# Fitting a nanobody to signal peptidase I

A protein surface rich in lysine poses a chemical problem: each lysine offers both a positive charge and a greasy stalk, so a binder must balance polar pairing against hydrophobic packing. This site on signal peptidase I from the DPANN group mixes lysines with asparagines and nonpolar side chains.

Target sequence: MNKIISGNINNDIKNNPKKNGWFMGHFMNDNSPFKNSDFEIKWGNHKKGIIKPILGLNKTAKTMSILISGKVLIKFTEEKEVILSKQGDYVFWGAGIYHGSEALTDAVTLTIRWPSIPNDQELFKK

Starting nanobody: QVQLQESGGGLVQPGGSLRLSCAASGDIFRYLNMGWYRQAPGHQRELVAVKTINDDTFYTESVKGRFTISRDNARKMVYLQMNSLKPEDTAVYYCNAWDDDLPPGDASEGDYWGQGTQVTVSS

Structure prediction before any mutation:
């Protein structure tokens, strides 16, 4: 479909908060030009102090998280950490890698996962 | 692993109020987005309210100004204060929690549901 579309992601999030910043991928409506299986993208707004503990991994998809503003700590198992502190800083991780994060300031990230596959997450099991 | 249990439903007259509670288990509660859904017989389950981990709120249009979602992370509780109830609010109400990194619509892991509590508004 050859369309030209413009908008603002934060407005889209307000209108559909259950998507929680996910705005491209397999989960978009069938009529959406943003529906696809090649990749999925999240616009992440993070309030200072929010912690996402190490809870899950993607079985197949690869992930890149890119800092748009602020500072974020990305956490992995075995005490591996990466600080994203300058606009454009990124971290990449492959399939099967448990991960978490902590917002060190108010921050904005753009996260890309590929391919976009339903039910690709596996949560930590005790 | 999170388990959710709703309470506080019941029969109420139009114009009345109810407070629904959702008790959560598990250490990860405060890291999850929380919401309330409802389902009337013969209808699809519909979103009512959301409270994200960033403390952002959303209400479906039909309940704005009447319903308030809140959460208490220390007590692992989510609440839905329902005021000015109408017969069309009659439904089973479900508490829902989901992992912030989970894409919408993905099912089996990181999307947790309670068993539901019945709210009936009739004169």
């Amino acid at each position: 479909m050859n369309k030209i579309i413009s908008g603002n992601i934060n407005n889209d999030i307000k209108n559909n908060p259950k998507k929680n910043g996910w705005f491209m991928g397999h989960f978009m409506n069938d009529n959406s030009p943003f529906k696809n299986s090649d990749f999925e993208i999240k616009w992440g707004n993070h309030k200072k102090g929010i912690i996402k503990p190490i809870l899950g991994l993607n079985k197949t998809a690869k992930t890149m998280s890119i800092l748009i503003s602020g500072k974020v700590l990305i956490k992995f198992t075995e005490e591996k950490e990466v600080i994203l502190s300058k606009q454009g800083d990124y971290v990449f991780w492959g399939a099967g890698i448990y991960h978490g994060s902590e917002a060190l300031t108010d921050a904005v990230t753009l996260t890309i996962r590929w391919p976009s596959i339903p039910n690709d997450q596996e949560l930590f099991k005790k | 692993q999170v388990q959710l249990q709703e309470s506080g439903g019941g029969l109420v007259q139009p114009g009345g109020s109810l407070r629904l509670s959702c008790a959560a288990s598990g250490d990860i509660f405060r890291y999850l987005n929380m919401g309330w859904y409802r389902q009337a017989p013969g209808h699809q389950r519909e979103l009512v309210a959301v409270k994200t981990i960033n403390d952002d709120t959303f209400y479906t249009e039909s309940v704005k100004g009447r319903f308030t979602i809140s959460r208490d992370n220390a007590r692992k509780m989510v609440y839905l204060q329902m005021n000015s109830l109408k017969p069309e609010d009659t439904a089973v109400y479900y508490c829902n929690a989901w992992d912030d990194d989970l894409p919408p619509g993905d099912a089996s892991e990181g999307d947790y549901w309670g068993q539901g509590t019945q709210v009936t508004v009739s004169s």

Every structure and every effect on binding here comes from computation, not experiment. Numbering is sequential along each chain, not by an antibody scheme. Substitutions are always in the binder, and each design is compared with the incumbent, the best so far.

## CDR1, CDR2 and the middle of CDR3

Problem: Does Y31H with P104L improve predicted binding, or is it a liability?

Solution: It is a large liability. In CDR1, His31 trades packing on target Ile51 for a hydrogen bond to its backbone. In CDR3, Pro104 rests against target Trp22 and Phe27, and leucine abandons both. Losing that aromatic contact may be costly, though neither substitution is tested alone.

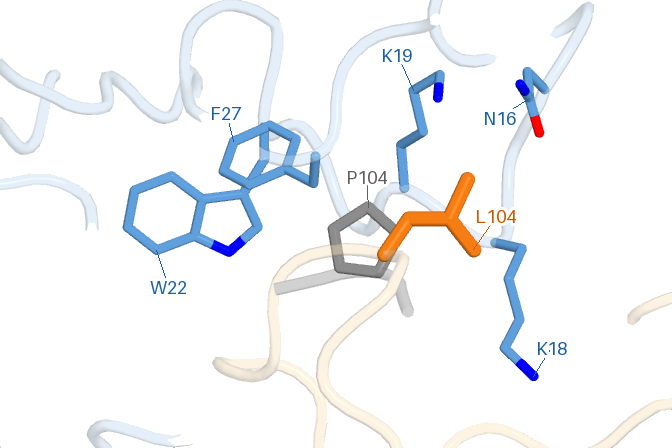
P104L near target Lys19, Trp22 and Phe27, with the old side chain gray, the new one orange and target residues blue. Dashes in these pictures mark polar contacts in a single prediction; the discussion ignores those that don't recur across predictions.

Problem: Would N54M with P104L be a step backward?

Solution: Yes, modelled binding worsens. In CDR2, Met54 packs on target His46, Lys47 and Ile50 but gives up asparagine's hydrogen bond to the Asn45 backbone. Leu104 again leaves the aromatic pair, making it the common suspect.

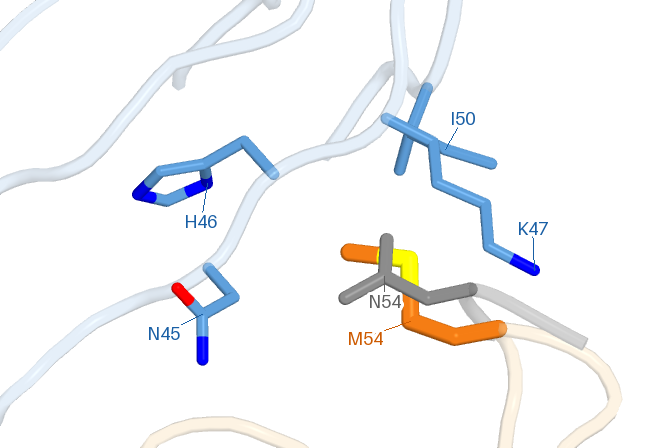
N54M beside target Asn45, His46, Lys47 and Ile50.

Problem: Say whether F58H raises predicted binding.

Solution: It doesn't; binding is flat. Either ring at this CDR2 position lies against target Pro17, which apparently tolerates a more polar partner.

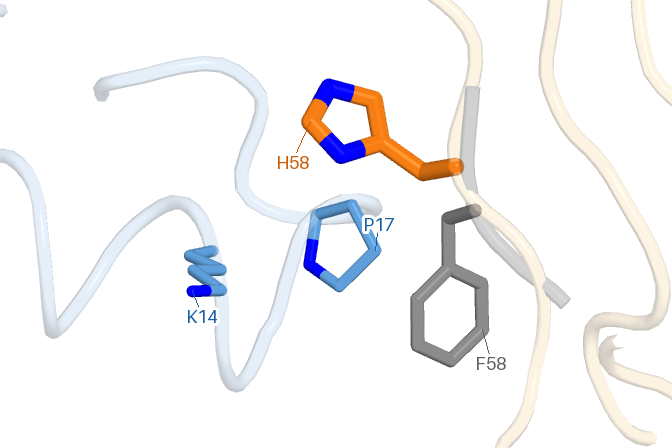
F58H near target Lys14 and Pro17.

Problem: Does N33D with G105K help or harm computed binding?

Solution: It harms it. CDR1 position 33 only grazes target Asn20 either way, while Lys105 in CDR3 merely brushes target His26 and Phe27. Neighbouring Asp106 loses its hold on target Pro118 and Asn119, perhaps because the loop needs glycine's flexibility.

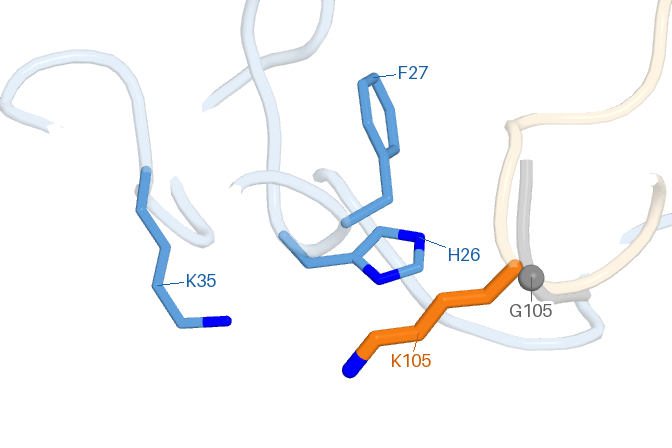
G105K near target His26, Phe27 and Lys35.

Problem: Would N54I with D99L set this binder back?

Solution: No, it is a predicted step forward, and becomes the incumbent. Ile54 replaces hydrogen bonds with packing on target Asn45, Lys47 and Ile50. In CDR3, Asp99 hardly reaches target Leu123, whereas Leu99 packs against it and makes a backbone hydrogen bond to target Asn20. Both plausibly match nonpolar surface better, but the credit cannot be divided.

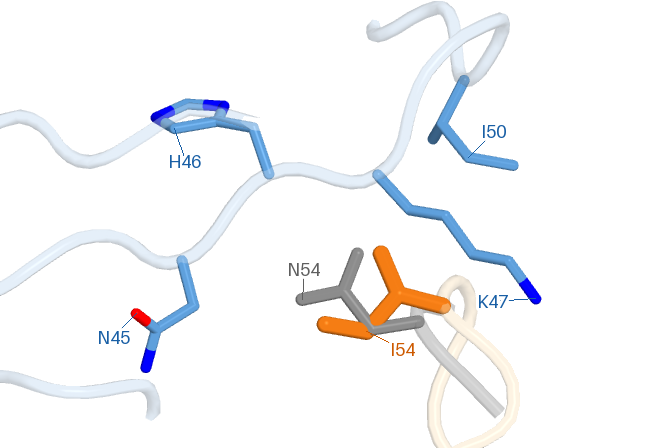
N54I among target Asn45, His46, Lys47 and Ile50.

Problem: Say whether Y31T, V50F and W98H together raise modelled binding.

Solution: They don't; it stays about level. Thr31 loosens its contact with target Pro53, and His98 in CDR3 loses tryptophan's contacts with target Lys18 and Asn20. In CDR2, the larger Phe50 reaches target Lys18 as well as Pro17, which may compensate.

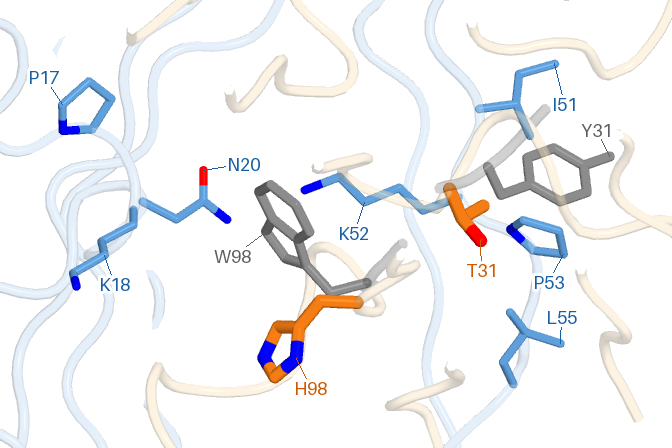
Y31T and W98H, with target Lys18, Asn20, Ile51 and Pro53.

## Along CDR3 and its surroundings

Problem: Do N96Y, P103F and D106L improve predicted binding, or are they a liability?

Solution: They are a severe liability, and no reliable pose emerges. In the incumbent, Asn96 hydrogen-bonds to target Lys18, Pro103 nestles against target Trp22, Phe27 and Gln121, and Asp106 bonds to the target's Asn119 backbone. Added bulk and lost polar groups are plausible causes, but the culprit is unknown.

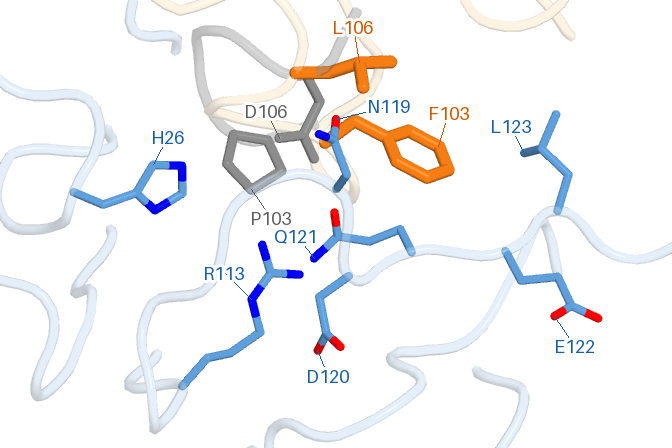
P103F and D106L near target His26, Asn119 and Gln121.

Problem: Would D55E with D111E be a step backward?

Solution: No, the prediction is more like standing still. Glu55 in CDR2 just reaches target Lys47, where aspartate has no lasting contact. Either acid at 111 forms a salt bridge with target Lys18, suggesting that chain length matters little there.

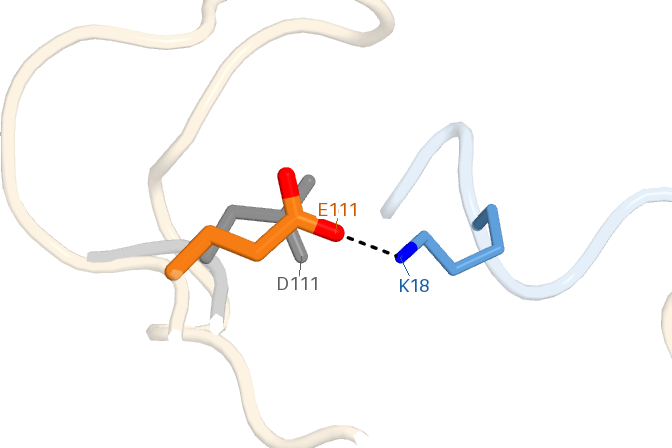
D111E facing target Lys18.

Problem: Say whether P103V raises computed binding.

Solution: It does, and this design becomes the incumbent. Valine keeps proline's packing on target Trp22, Phe27 and Gln121 and adds a backbone hydrogen bond to Gln121, as does binder Asp101. Unlike proline, valine has a backbone NH to donate, and it stays compact, which may explain the gain.

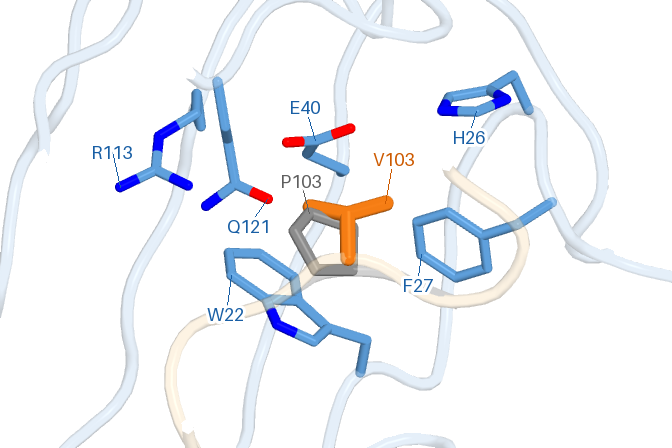
P103V against target Trp22, Phe27 and Gln121.

Problem: Does E109S improve predicted binding, or is it a liability?

Solution: Neither; it's neutral. Serine gives up packing on target Leu123 and a salt bridge to Lys125, touching Phe124 instead. That charge pair seems dispensable, perhaps because water competes for it.

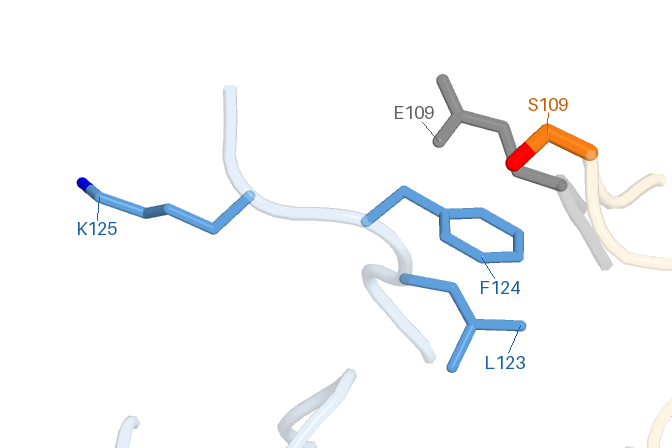
E109S beside target Leu123, Phe124 and Lys125.

Problem: Would A107F cost this binder ground?

Solution: No, modelled binding holds about steady. Alanine's backbone hydrogen bond to target Asn119 disappears, and the new ring finds no lasting partner. Contacts gained elsewhere with target Phe124 and Glu40 may offset the loss.

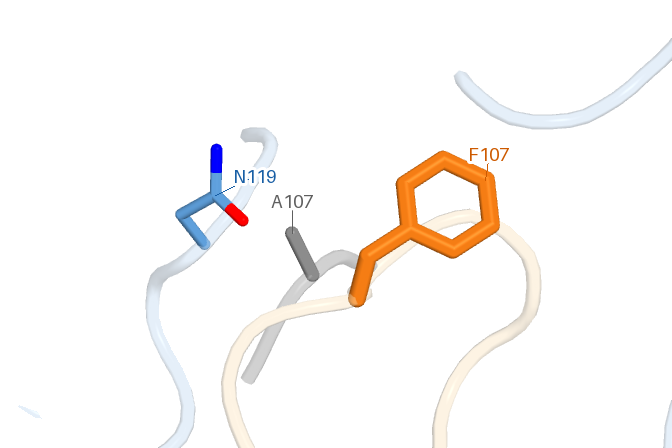
A107F near target Asn119.

Problem: Say whether S108I raises predicted binding.

Solution: It doesn't; little changes. Serine skims target Asn119 and Gln121, and isoleucine skims only Asn119, so the added hydrophobic surface seems to go unused.

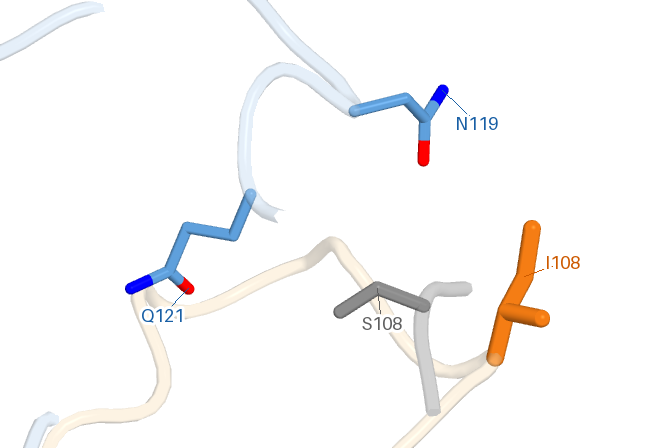
S108I near target Asn119 and Gln121.

Problem: Is G110A an asset or a liability for computed binding?

Solution: It's a liability. Both residues scarcely meet target Leu123, yet with alanine, binder Leu99 and Glu109 lose their packing on it, and Tyr31 slips off target Ile51. Glycine may permit a backbone shape that positions those side chains.

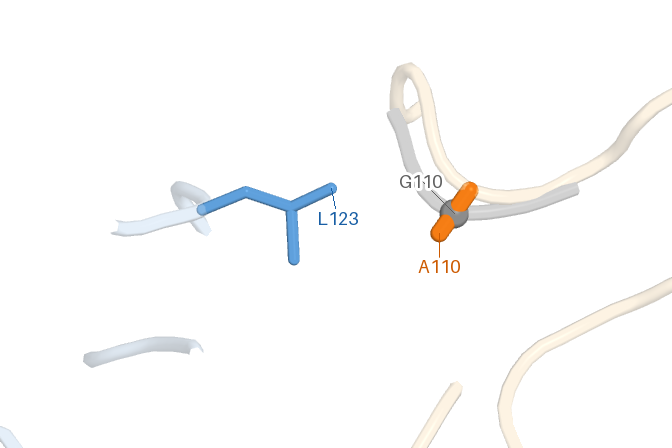
G110A near target Leu123.

## Across the binding loops

Problem: Would M34V, F58W and S108P together be a step backward?

Solution: No, they are a predicted advance and form the new incumbent. Trp58 stays on target Pro17 but drops phenylalanine's contact with Asn15. Neither Val34 in CDR1 nor Pro108 holds the target, while framework Tyr37 gains a hydrogen bond to target Lys18. A broader ring or a stiffer loop might help, but the contacts do not settle why.

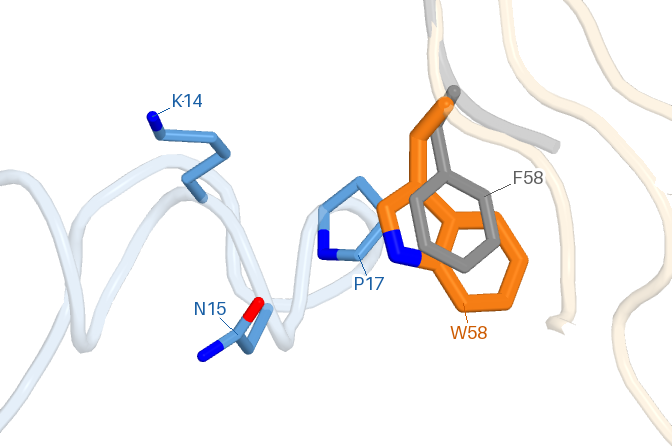
F58W near target Lys14, Asn15 and Pro17.

Problem: Say whether Y31W with W58Y raises modelled binding.

Solution: It doesn't; it lowers it. Trp31 keeps target Pro53 but loses Ile51, while Tyr58 still covers target Pro17. The lost packing or the smaller ring at 58 could be responsible.

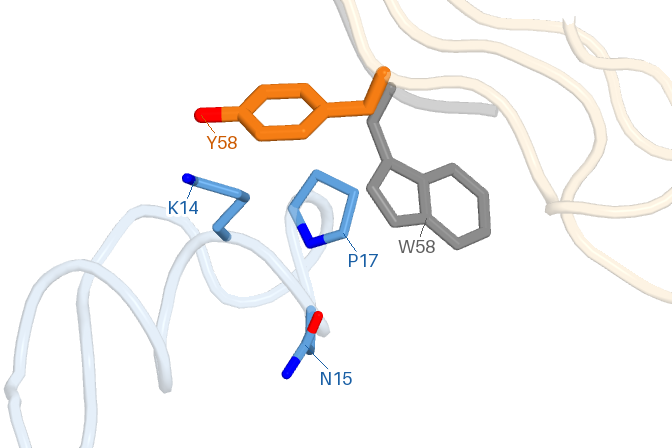
W58Y near target Lys14, Asn15 and Pro17.

Problem: Do I54K, L99R and D106N improve predicted binding, or are they a liability?

Solution: They are a major liability, leaving no trustworthy pose. Positive charges replace Ile54, which packs by target Lys47, and Leu99, which packs on target Leu123. Asp106, only lightly touching target Asn119, loses its negative charge. Repulsion from this lysine-rich surface is a reasonable inference.

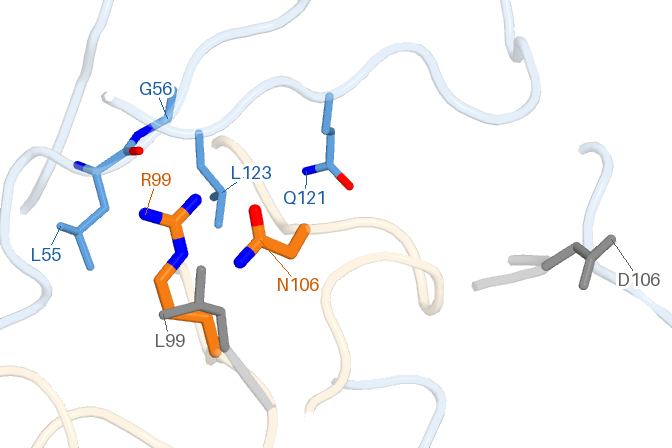
D106N and L99R laid onto the incumbent's pose, near target Leu55, Gln121 and Leu123.

## The interface as a whole

The best design carries M34V, N54I, F58W, D99L, P103V and S108P. It is predicted to bind far better than the start, with a confidently modelled interface.

Final nanobody: QVQLQESGGGLVQPGGSLRLSCAASGDIFRYLNVGWYRQAPGHQRELVAVKTIIDDTWYTESVKGRFTISRDNARKMVYLQMNSLKPEDTAVYYCNAWLDDLVPGDAPEGDYWGQGTQVTVSS

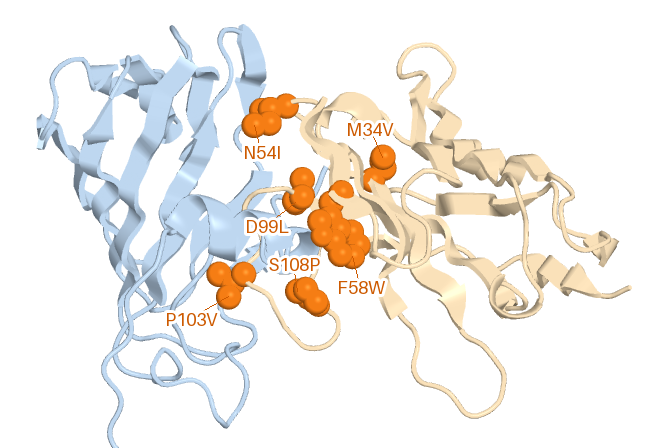
The final complex, with the target pale blue, the binder pale orange and side chains that differ from the start as orange spheres.

The predictions favor a charged CDR3 center surrounded by hydrophobic packing. Binder Asp100 and Asp101, never substituted here, pair with target Lys42 and Lys52, while Tyr37, Asn96 and an acid at 111 meet target Lys18. Val103 and Pro104 fit target Trp22 and Phe27, and valine's gain is the only one traced to a single substitution.

Around that center, the favored binder has Ile54 by target Ile50, Leu99 on Leu123, Tyr31 across Ile51 and Pro53, and a ring at 58 on Pro17, although these preferences rest mostly on combined substitutions. Positions 107 to 109 appear tolerant.

The predictions argue for keeping Gly110 and, less certainly because other changes came along, for avoiding leucine at 104, a bulky ring at 103 and new positive charges at 54, 99 or 105.